# Mutations in a minibinder directed at an NlpC/P60 protein

The target is an NlpC/P60 domain-containing protein from Gammaproteobacteria.

Target sequence: MLVAAGCAQRPVVPAAGAVPEPGWGESRPQPRREQRRQLVAHAERMLGQPYRYGGESPQQGFDCSGLVYFSHRQLGIELPRTTRDQRRRSRAVPVQALQPGDLVFFDLSDTKTRHVGIYIGGGRFIHAPTSGKRVSVSSLDNPYWRRHLAGAGSFL

Starting minibinder sequence: MSAEERLIRDMEEIVRRYFRERSRTSDPDVAMPVLDEFLSRVKRRLEAFLGEDVELDIDDGGPIFSAPNLSLRFIDDNTIELRVNGRVVRYVR

Backbone model:
């Protein structure tokens, strides 16, 4: 393998005969939009599962990043196991541009405790909250979650 | 009572309060502030013991705090372990 610079730009659409044909019915489902729906559906099926410290499966139960990890793995998407690395390695998303399937990251107060959930639209997210609780839906309209919202990202 | 014994006793009170308050609600939107308050109390108590600022940098599966002669961590959802100068104490719900 050679490490060579010298990038020759290829024309994106050089040939007149390579005209893209219209898809059936004007448009087709975009892969990202379908993946978003599938990811949310996988997370929704986990509602009610118990929180478990270090858990990443319905058999074990879930911690917050474990739910994110499991849901993405159902689509064949690899990602880091911890909340810290999930945030660092995700593609940053502006909070005002959140779409279902994006991740919402929270920092608790002065303790730098990290938390993550899966945004499902309408200001709501699914998460495995903490010990003794279950996978559930919370709202970014709740002042606690709004105050601690630290960013958003995506692996889609 | 030594500084370590006072820490062990005070941490017991902090942990038992957390377990008690955590059990009083099924609402995750209330439970998360309970966790946040617990960690704040831990931070302040560790600062008092060490005489310096403490940064809690908690990640999934990691300790609440870790230093060569002082650590605090979840063992599981119902057990928290304090290690201080070779002494090991577990607080069980």
């Amino acid at each position: 393998m050679l490490v060579a610079a010298g990038c020759a730009q290829r024309p994106v659409v050089p040939a007149a005969g390579a005209v893209p044909e219209p898809g059936w019915g004007e448009s087709r489902p975009q892969p990202r939009r379908e993946q978003r729906r599938q990811l949310v559906a996988h997370a929704e099926r986990m509602l009610g599962q118990p929180y478990r410290y270090g858990g990443e499966s319905p058999q074990q139960g879930f911690d917050c990043s474990g739910l994110v990890y499991f849901s993405h793995r159902q689509l064949g998407i690899e990602l880091p196991r911890t909340t810290r690395d999930q945030r660092r390695r995700s593609r940053a998303v502006p909070v005002q541009a959140l779409q279902p399937g994006d991740l919402v990251f929270f920092d608790l107060s002065d303790t730098k405790t990290r938390h993550v959930g899966i945004y499902i639209g309408g200001g709501r997210f699914i998460h495995a909250p903490t010990s003794g609780k279950r996978v559930s839906v919370s709202s970014l309209d709740n002042p606690y979650w709004r105050r601690h919202l630290a960013g958003a990202g995506s692996f889609l | 009572m030594s500084a370590e014994e006072r820490l062990i006793r005070d941490m017991e009170e902090i942990v038992r309060r957390y377990f008690r308050e955590r059990s009083r609600t099924s609402d995750p939107d209330v439970a998360m502030p309970v966790l946040d308050e617990f960690l704040s109390r831990v931070k302040r108590r560790l600062e008092a013991f060490l005489g310096e600022d403490v940064e809690l940098d908690i990640d999934d599966g990691g300790p609440i705090f870790s230093a060569p002669n002082l650590s605090l961590r979840f063992i599981d959802d119902n057990t928290i372990e304090l290690r201080v100068n070779g002494r090991v104490v577990r607080y069980v719900r």

All structures and outcomes here are computed, not measured, and each effect is judged at the interface of a predicted complex.

## 1. Positions 22 and 59

The binder receives asparagine in place of Arg22, in its first helix, and glutamate in place of Asp59, in a loop. Arg22 rests against target Ser131 and hydrogen-bonds through its backbone to target Lys133, while Asp59 touches target Thr82 and forms a salt bridge with target Arg84.

The variant is a better predicted binder and becomes the running best. Asn22 adds hydrogen bonds to the target's Ser131 backbone and Lys133, and Glu59 keeps the salt bridge. The added bonds may explain the gain, although neither mutation is isolated here.

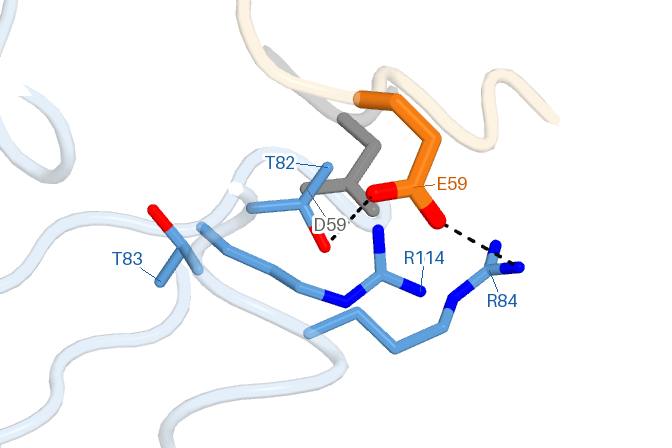
Glutamate (orange) in place of Asp59 (gray), with target Thr82, Thr83, Arg84 and Arg114 (blue). The close-ups each come from a single predicted structure, whose polar contacts are dashed; only those that persist from model to model count as bonds in the text.

## 2. Positions 26, 31 and 62

This variant has aspartate in place of Ser26, glutamate in place of Ala31 and phenylalanine in place of Gly62. Ser26 grazes target Lys133, Ala31 packs against it from the second helix, and the backbone of loop residue Gly62 hydrogen-bonds to target Tyr53.

The combination is expected to hurt binding severely. No reliable pose emerges, so crowding by the larger side chains is only a possible cause.

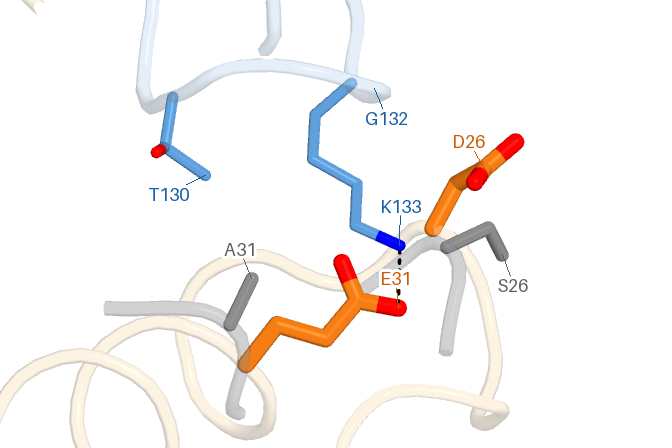
Glutamate in place of Ala31 and aspartate in place of Ser26, near target Lys133.

## 3. Positions 32, 59 and 77

The mutations are glutamate in place of Met32, serine in place of Glu59 and tyrosine in place of Asp77. Met32 reaches from the second helix into the target's His115, Pro129, Thr130, Tyr144 and Trp145. Glu59 and Asp77 pair with target Arg84 and Arg52, respectively.

The result is a far poorer predicted binder, which cannot be placed on the target with confidence. Putting a charge in a largely nonpolar pocket while removing two salt bridges is a plausible cause.

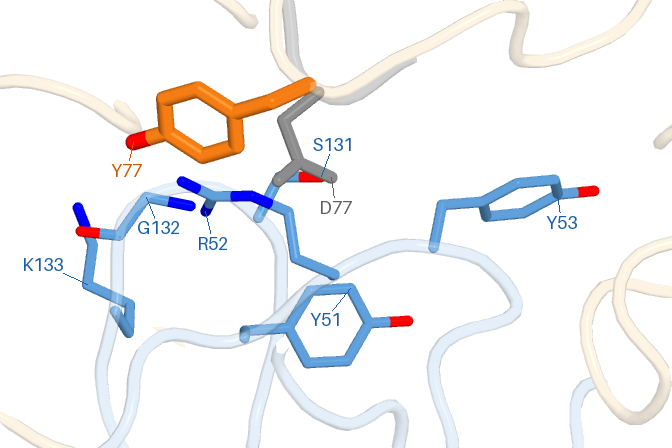
Tyrosine in place of Asp77, overlaid on the earlier pose beside target Arg52, Tyr53 and Ser131.

## 4. Positions 28 and 60

Valine in place of Pro28 accompanies leucine in place of Asp60. Pro28, in the second helix, lies against target Pro129. Loop residue Asp60 hydrogen-bonds to target Ser65 and Thr83, despite the nearby like charge of target Asp63.

Together they are expected to hurt. Val28 retains the proline contact, but Leu60 only brushes the target, so the lost hydrogen bonds may contribute.

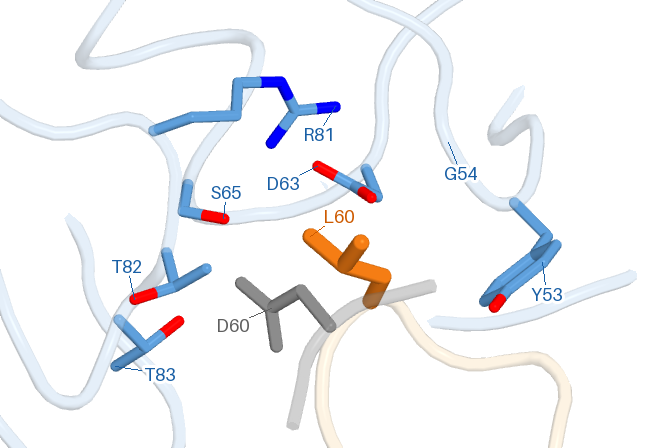
Leucine in place of Asp60, with target Asp63, Ser65 and Thr83.

## 5. Positions 22 and 74

Here the binder has valine in place of Asn22 and aspartate in place of Phe74. Asn22 bonds to target Ser131 and Lys133, and Phe74, on the second strand, leans on target Tyr53.

This is a poorer predicted binder. Val22 keeps only its backbone bond to the lysine, and Asp74 finds no lasting partner. Either the polar or the aromatic loss could be responsible.

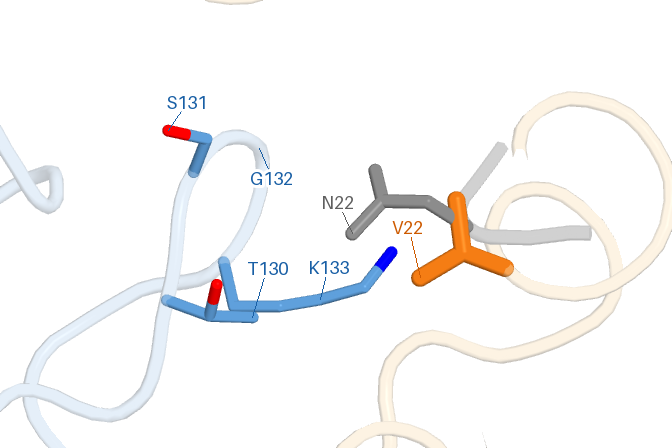
Valine in place of Asn22, beside target Ser131 and Lys133.

## 6. Positions 25, 36 and 56

The variant carries tryptophan in place of Thr25, asparagine in place of Asp36 and glutamate in place of Leu56. The Thr25 backbone bonds to target Lys133. Asp36, in the second helix, touches target Leu108 and bonds to target Ser109, while loop residue Leu56 contacts target Thr111 and Lys112.

These mutations are expected to hurt greatly. Trp25 and Glu56 keep the same partners, but Asn36 transfers its hydrogen bond to target Tyr144, and binder Asp57 loses its salt bridge to target Arg84. Disturbance of the binder's acidic loop may be part of the cost.

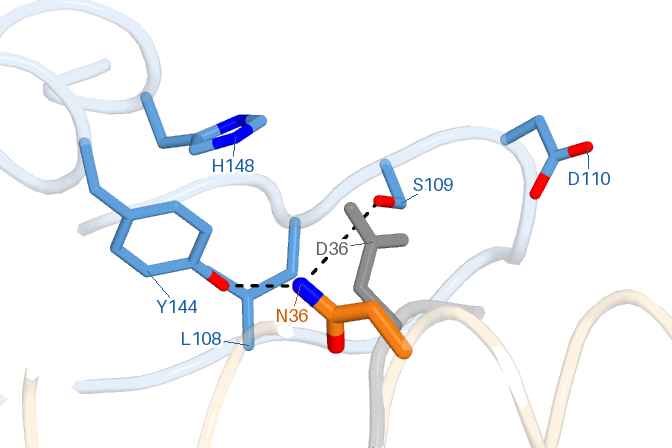
Asparagine in place of Asp36, with target Leu108, Ser109 and Tyr144.

## 7. Positions 33 and 60

Isoleucine in place of Pro33 is paired with leucine in place of Asp60. Pro33, in the second helix, touches target Tyr144, and Asp60 bonds to target Ser65 and Thr83.

Predicted binding is about unchanged, and the running best stays. Ile33 keeps the tyrosine contact, while Leu60 settles against target Gly54 and Arg81. That packing, or the isoleucine, may offset the missing hydrogen bonds.

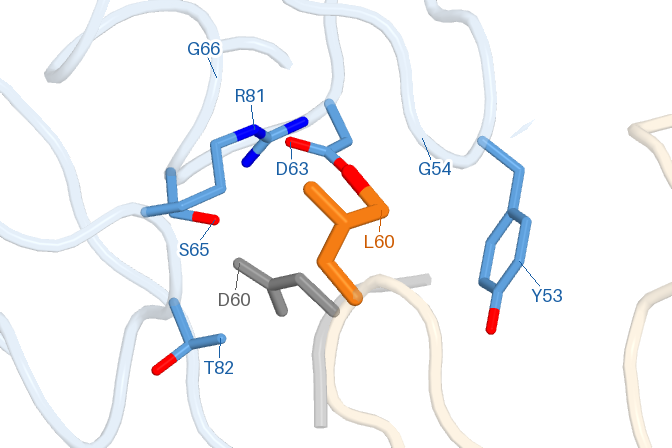
Leucine in place of Asp60, with target Gly54, Ser65 and Arg81.

## 8. Positions 26 and 60

The binder takes glutamate in place of Ser26, which skims target Lys133, and threonine in place of Asp60, the partner of target Ser65 and Thr83.

The pair is expected neither to help nor to hurt, and is not kept. Glu26 stays peripheral, whereas Thr60 hydrogen-bonds to the target's Tyr51, Arg114, His115 and Pro129. The loop appears to find a different but comparable arrangement.

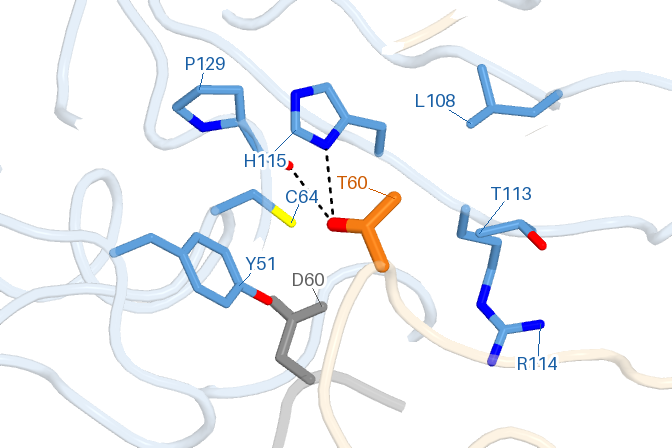
Threonine in place of Asp60, with the old binder overlaid on the new pose near target Tyr51, Arg114 and His115.

## 9. Position 32

The sole mutation is leucine in place of Met32, which sits among the target's His115, Pro129, Thr130, Tyr144 and Trp145.

Leucine makes a poorer predicted binder. It keeps most of these neighbors but loses target His115, suggesting that the longer, unbranched methionine fits the pocket more fully.

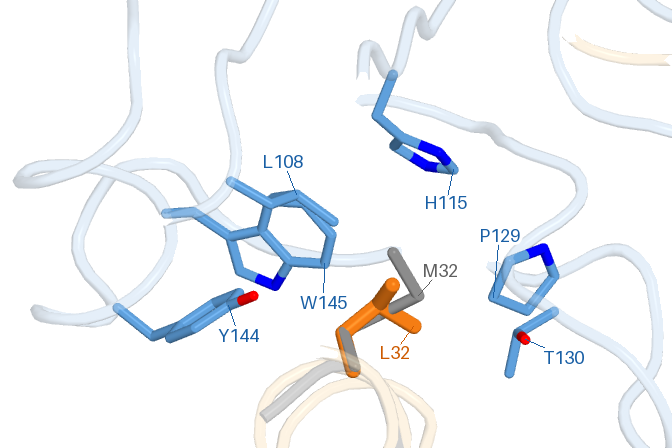
Leucine in place of Met32, among target His115, Pro129, Tyr144 and Trp145.

## 10. Position 58

Valine in place of Ile58 shortens a loop side chain that rests on target Thr113.

Little change in binding is expected, and the running best stands. Val58 preserves the contact and makes backbone bonds with target Lys112 and Arg114, while binder Glu59 loses its salt bridge to target Arg84. These shifts may cancel.

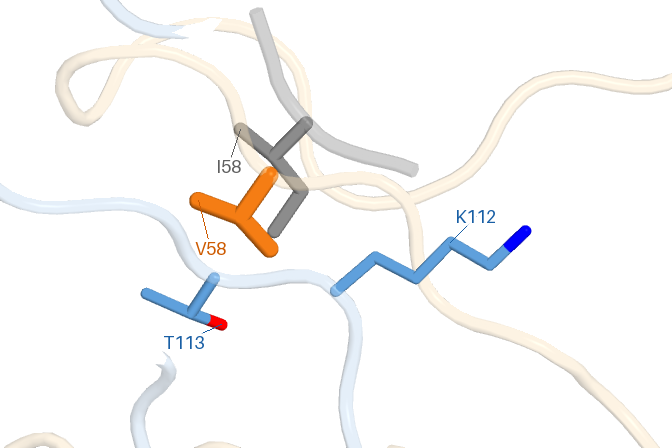
Valine in place of Ile58, beside target Lys112 and Thr113.

## 11. Positions 26, 33 and 52

This variant combines valine in place of Ser26, isoleucine in place of Pro33 and proline in place of Glu52. Ser26 scarcely reaches target Lys133, Pro33 meets target Tyr144, and loop residue Glu52 has no consistent target contact.

The set is expected to help, and all three mutations enter the running best. Their contacts are essentially as before and do not explain the gain, though binder Lys43 now touches target Asp110. Removing a helical proline and adding one to a loop might steady the binder's own fold.

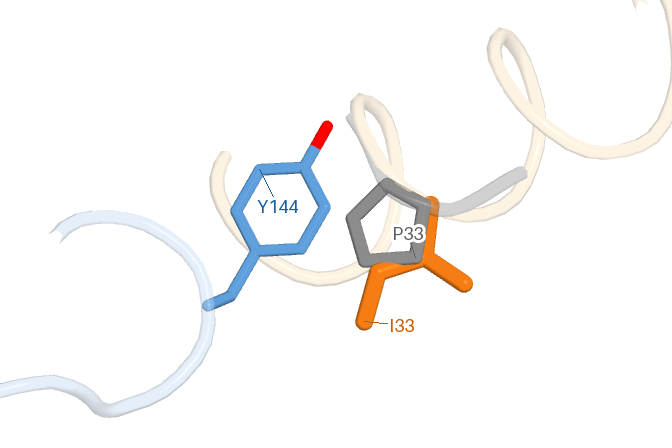
Isoleucine in place of Pro33, beside target Tyr144.

## 12. Positions 32 and 74

Alanine in place of Met32 comes with valine in place of Phe74. The methionine occupies the pocket beside target His115, and the phenylalanine lies against target Tyr53.

The variant is a poorer predicted binder than the new running best. Val74 still meets the tyrosine, but Ala32 reaches only target Tyr144 and Trp145. An underfilled pocket would agree with the leucine result.

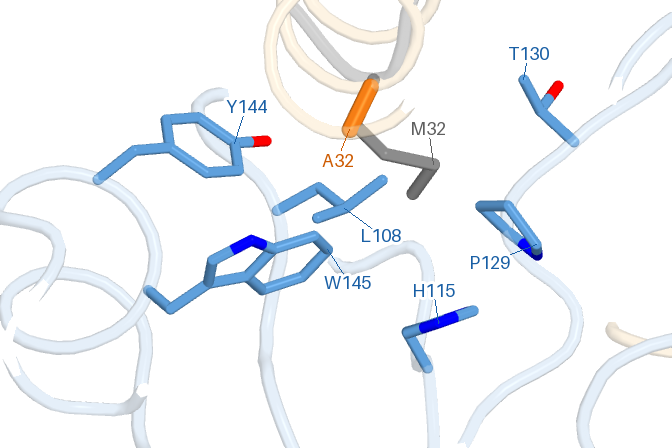
Alanine in place of Met32, among target His115, Pro129, Tyr144 and Trp145.

## 13. Positions 29, 57 and 63

The mutations are glycine in place of Asp29, tryptophan in place of Asp57 and alanine in place of Pro63. From the second helix, Asp29 hydrogen-bonds to target Ser138, Asn142 and Trp145. Asp57 bridges target Arg84 and Arg114, and Pro63 grazes target Tyr53.

A much poorer predicted binder results. Gly29 loses the hydrogen bonds, Trp57 merely packs against target Arg114, and Ala63 has no stable contact. Removing two well-paired carboxylates probably matters, though their shares cannot be separated.

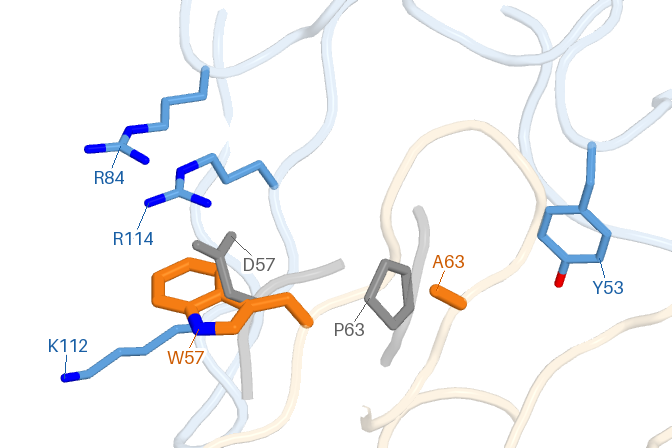
Tryptophan in place of Asp57 and alanine in place of Pro63, with target Tyr53, Arg84 and Arg114.

## 14. Positions 22 and 77

Aspartate in place of Asn22 joins leucine in place of Asp77. Asn22 bonds to target Ser131 and Lys133. Loop residue Asp77 forms a salt bridge with target Arg52 and hydrogen bonds with the target's Ser131 and Tyr53 backbone.

This pairing is expected to hurt substantially. Asp22 exchanges its hydrogen bonds for a salt bridge to the lysine, and Leu77 only touches the serine. One new charge pair apparently cannot replace that polar network.

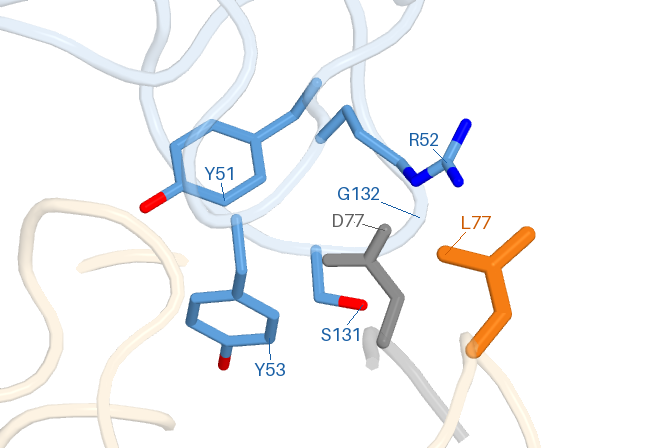
Leucine in place of Asp77, with target Arg52, Tyr53 and Ser131.

## 15. Positions 36 and 59

The binder has tyrosine in place of Asp36, which bonds to target Ser109, and glutamine in place of Glu59, which pairs with target Arg84 and Arg114.

It is a poorer predicted binder. Tyr36 rests on target Leu108 without the hydrogen bond, and neutral Gln59 hardly reaches the arginines. Either loss could account for the decline.

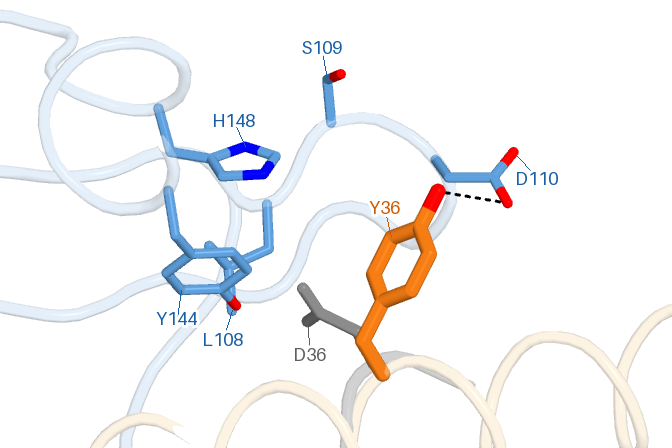
Tyrosine in place of Asp36, near target Leu108, Ser109 and Tyr144.

## 16. Position 28

Valine in place of Pro28, the neighbor of target Pro129, now appears alone.

Predicted binding stays about level, and the mutation is not kept. Val28 touches target Pro129 and Ser136, so either small nonpolar residue seems acceptable. This points toward Leu60 as the liability in variant 4, although the background differs.

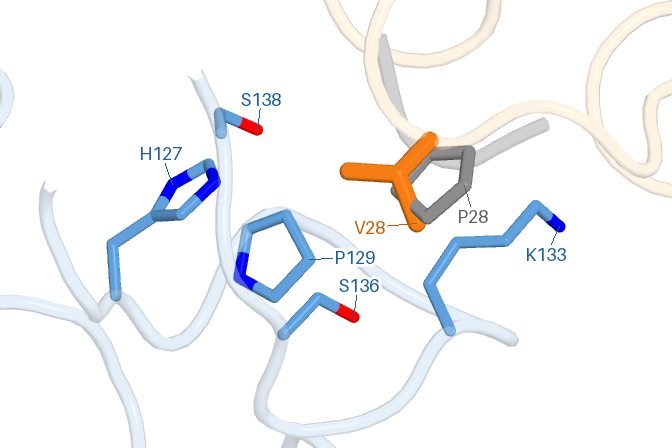
Valine in place of Pro28, with target Pro129 and Ser136.

## 17. Positions 56 and 59

Arginine in place of Leu56 accompanies aspartate in place of Glu59. Leu56 packs against target Thr111, and Glu59 pairs with target Arg84 and Arg114.

The variant is neither a better nor a poorer predicted binder, leaving the running best unchanged. Arg56 makes only glancing contact, while Asp59 nestles against target Thr82, Thr83 and Arg84. A loss at one position may mask a gain at the other.

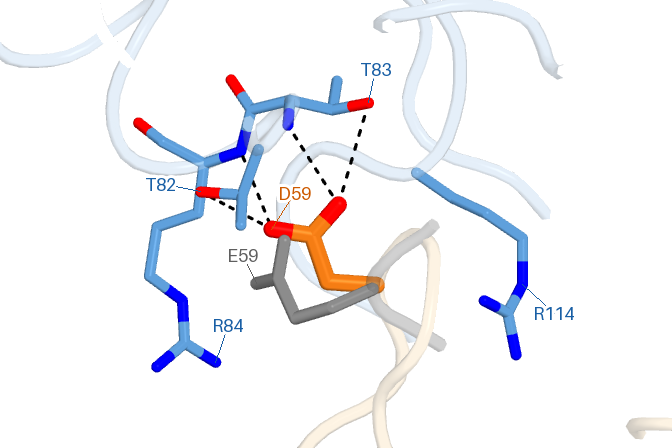
Aspartate in place of Glu59, with target Thr82, Thr83, Arg84 and Arg114.

## 18. Position 59

Aspartate in place of Glu59 is the only mutation, shortening the side chain that bridges target Arg84 and Arg114.

It is expected to help and joins the running best. Asp59 gives up the salt bridges but hydrogen-bonds to the target's Thr82 and the backbone of its Thr83 and Arg84, which the shorter acid seems to fit more closely. By inference, Arg56 cancels this benefit in variant 17, and Asn22 probably supplies the gain in variant 1.

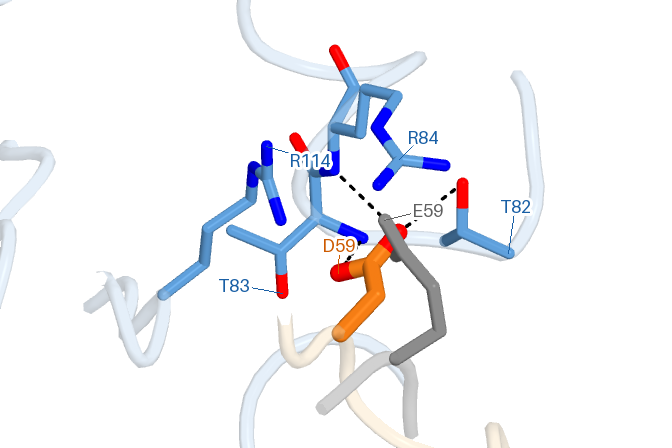
Aspartate in place of Glu59, beside target Thr82, Thr83, Arg84 and Arg114.

## The final design and what the predictions favor

Variant 18 is the best overall, a far better predicted binder than the start, with a confidently modelled interface. It carries Asn22, Val26, Ile33 and Pro52, and position 59 is aspartate again.

Final sequence: MSAEERLIRDMEEIVRRYFRENSRTVDPDVAMIVLDEFLSRVKRRLEAFLGPDVELDIDDGGPIFSAPNLSLRFIDDNTIELRVNGRVVRYVR

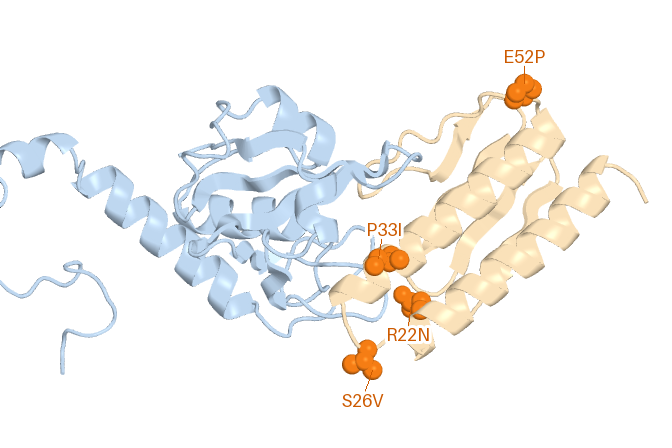
The final complex, with the target pale blue, the binder pale orange and side chains that differ from the start as orange spheres.

The predictions favor a long, flexible nonpolar side chain at binder position 32, where methionine reaches target His115 as well as Tyr144 and Trp145. They also favor an acidic binder loop, with Asp57 pairing with target Arg84 and Arg114 and a short aspartate at 59 bonding to the target backbone. Evidence from combined mutations supports keeping the binder's hydrogen-bonding Asn22, Asp29, Asp36 and Asp77, its nonpolar Leu56 and Phe74, and Val26, Ile33 and Pro52 as a group.

Binder positions 28 and 58 tolerate valine, and position 60 accepts substitution in some combinations. The changes to avoid, on these predictions, are shortening or charging Met32 and exchanging well-paired acids, especially at 29, 57 and 77, for residues that cannot keep their polar contacts.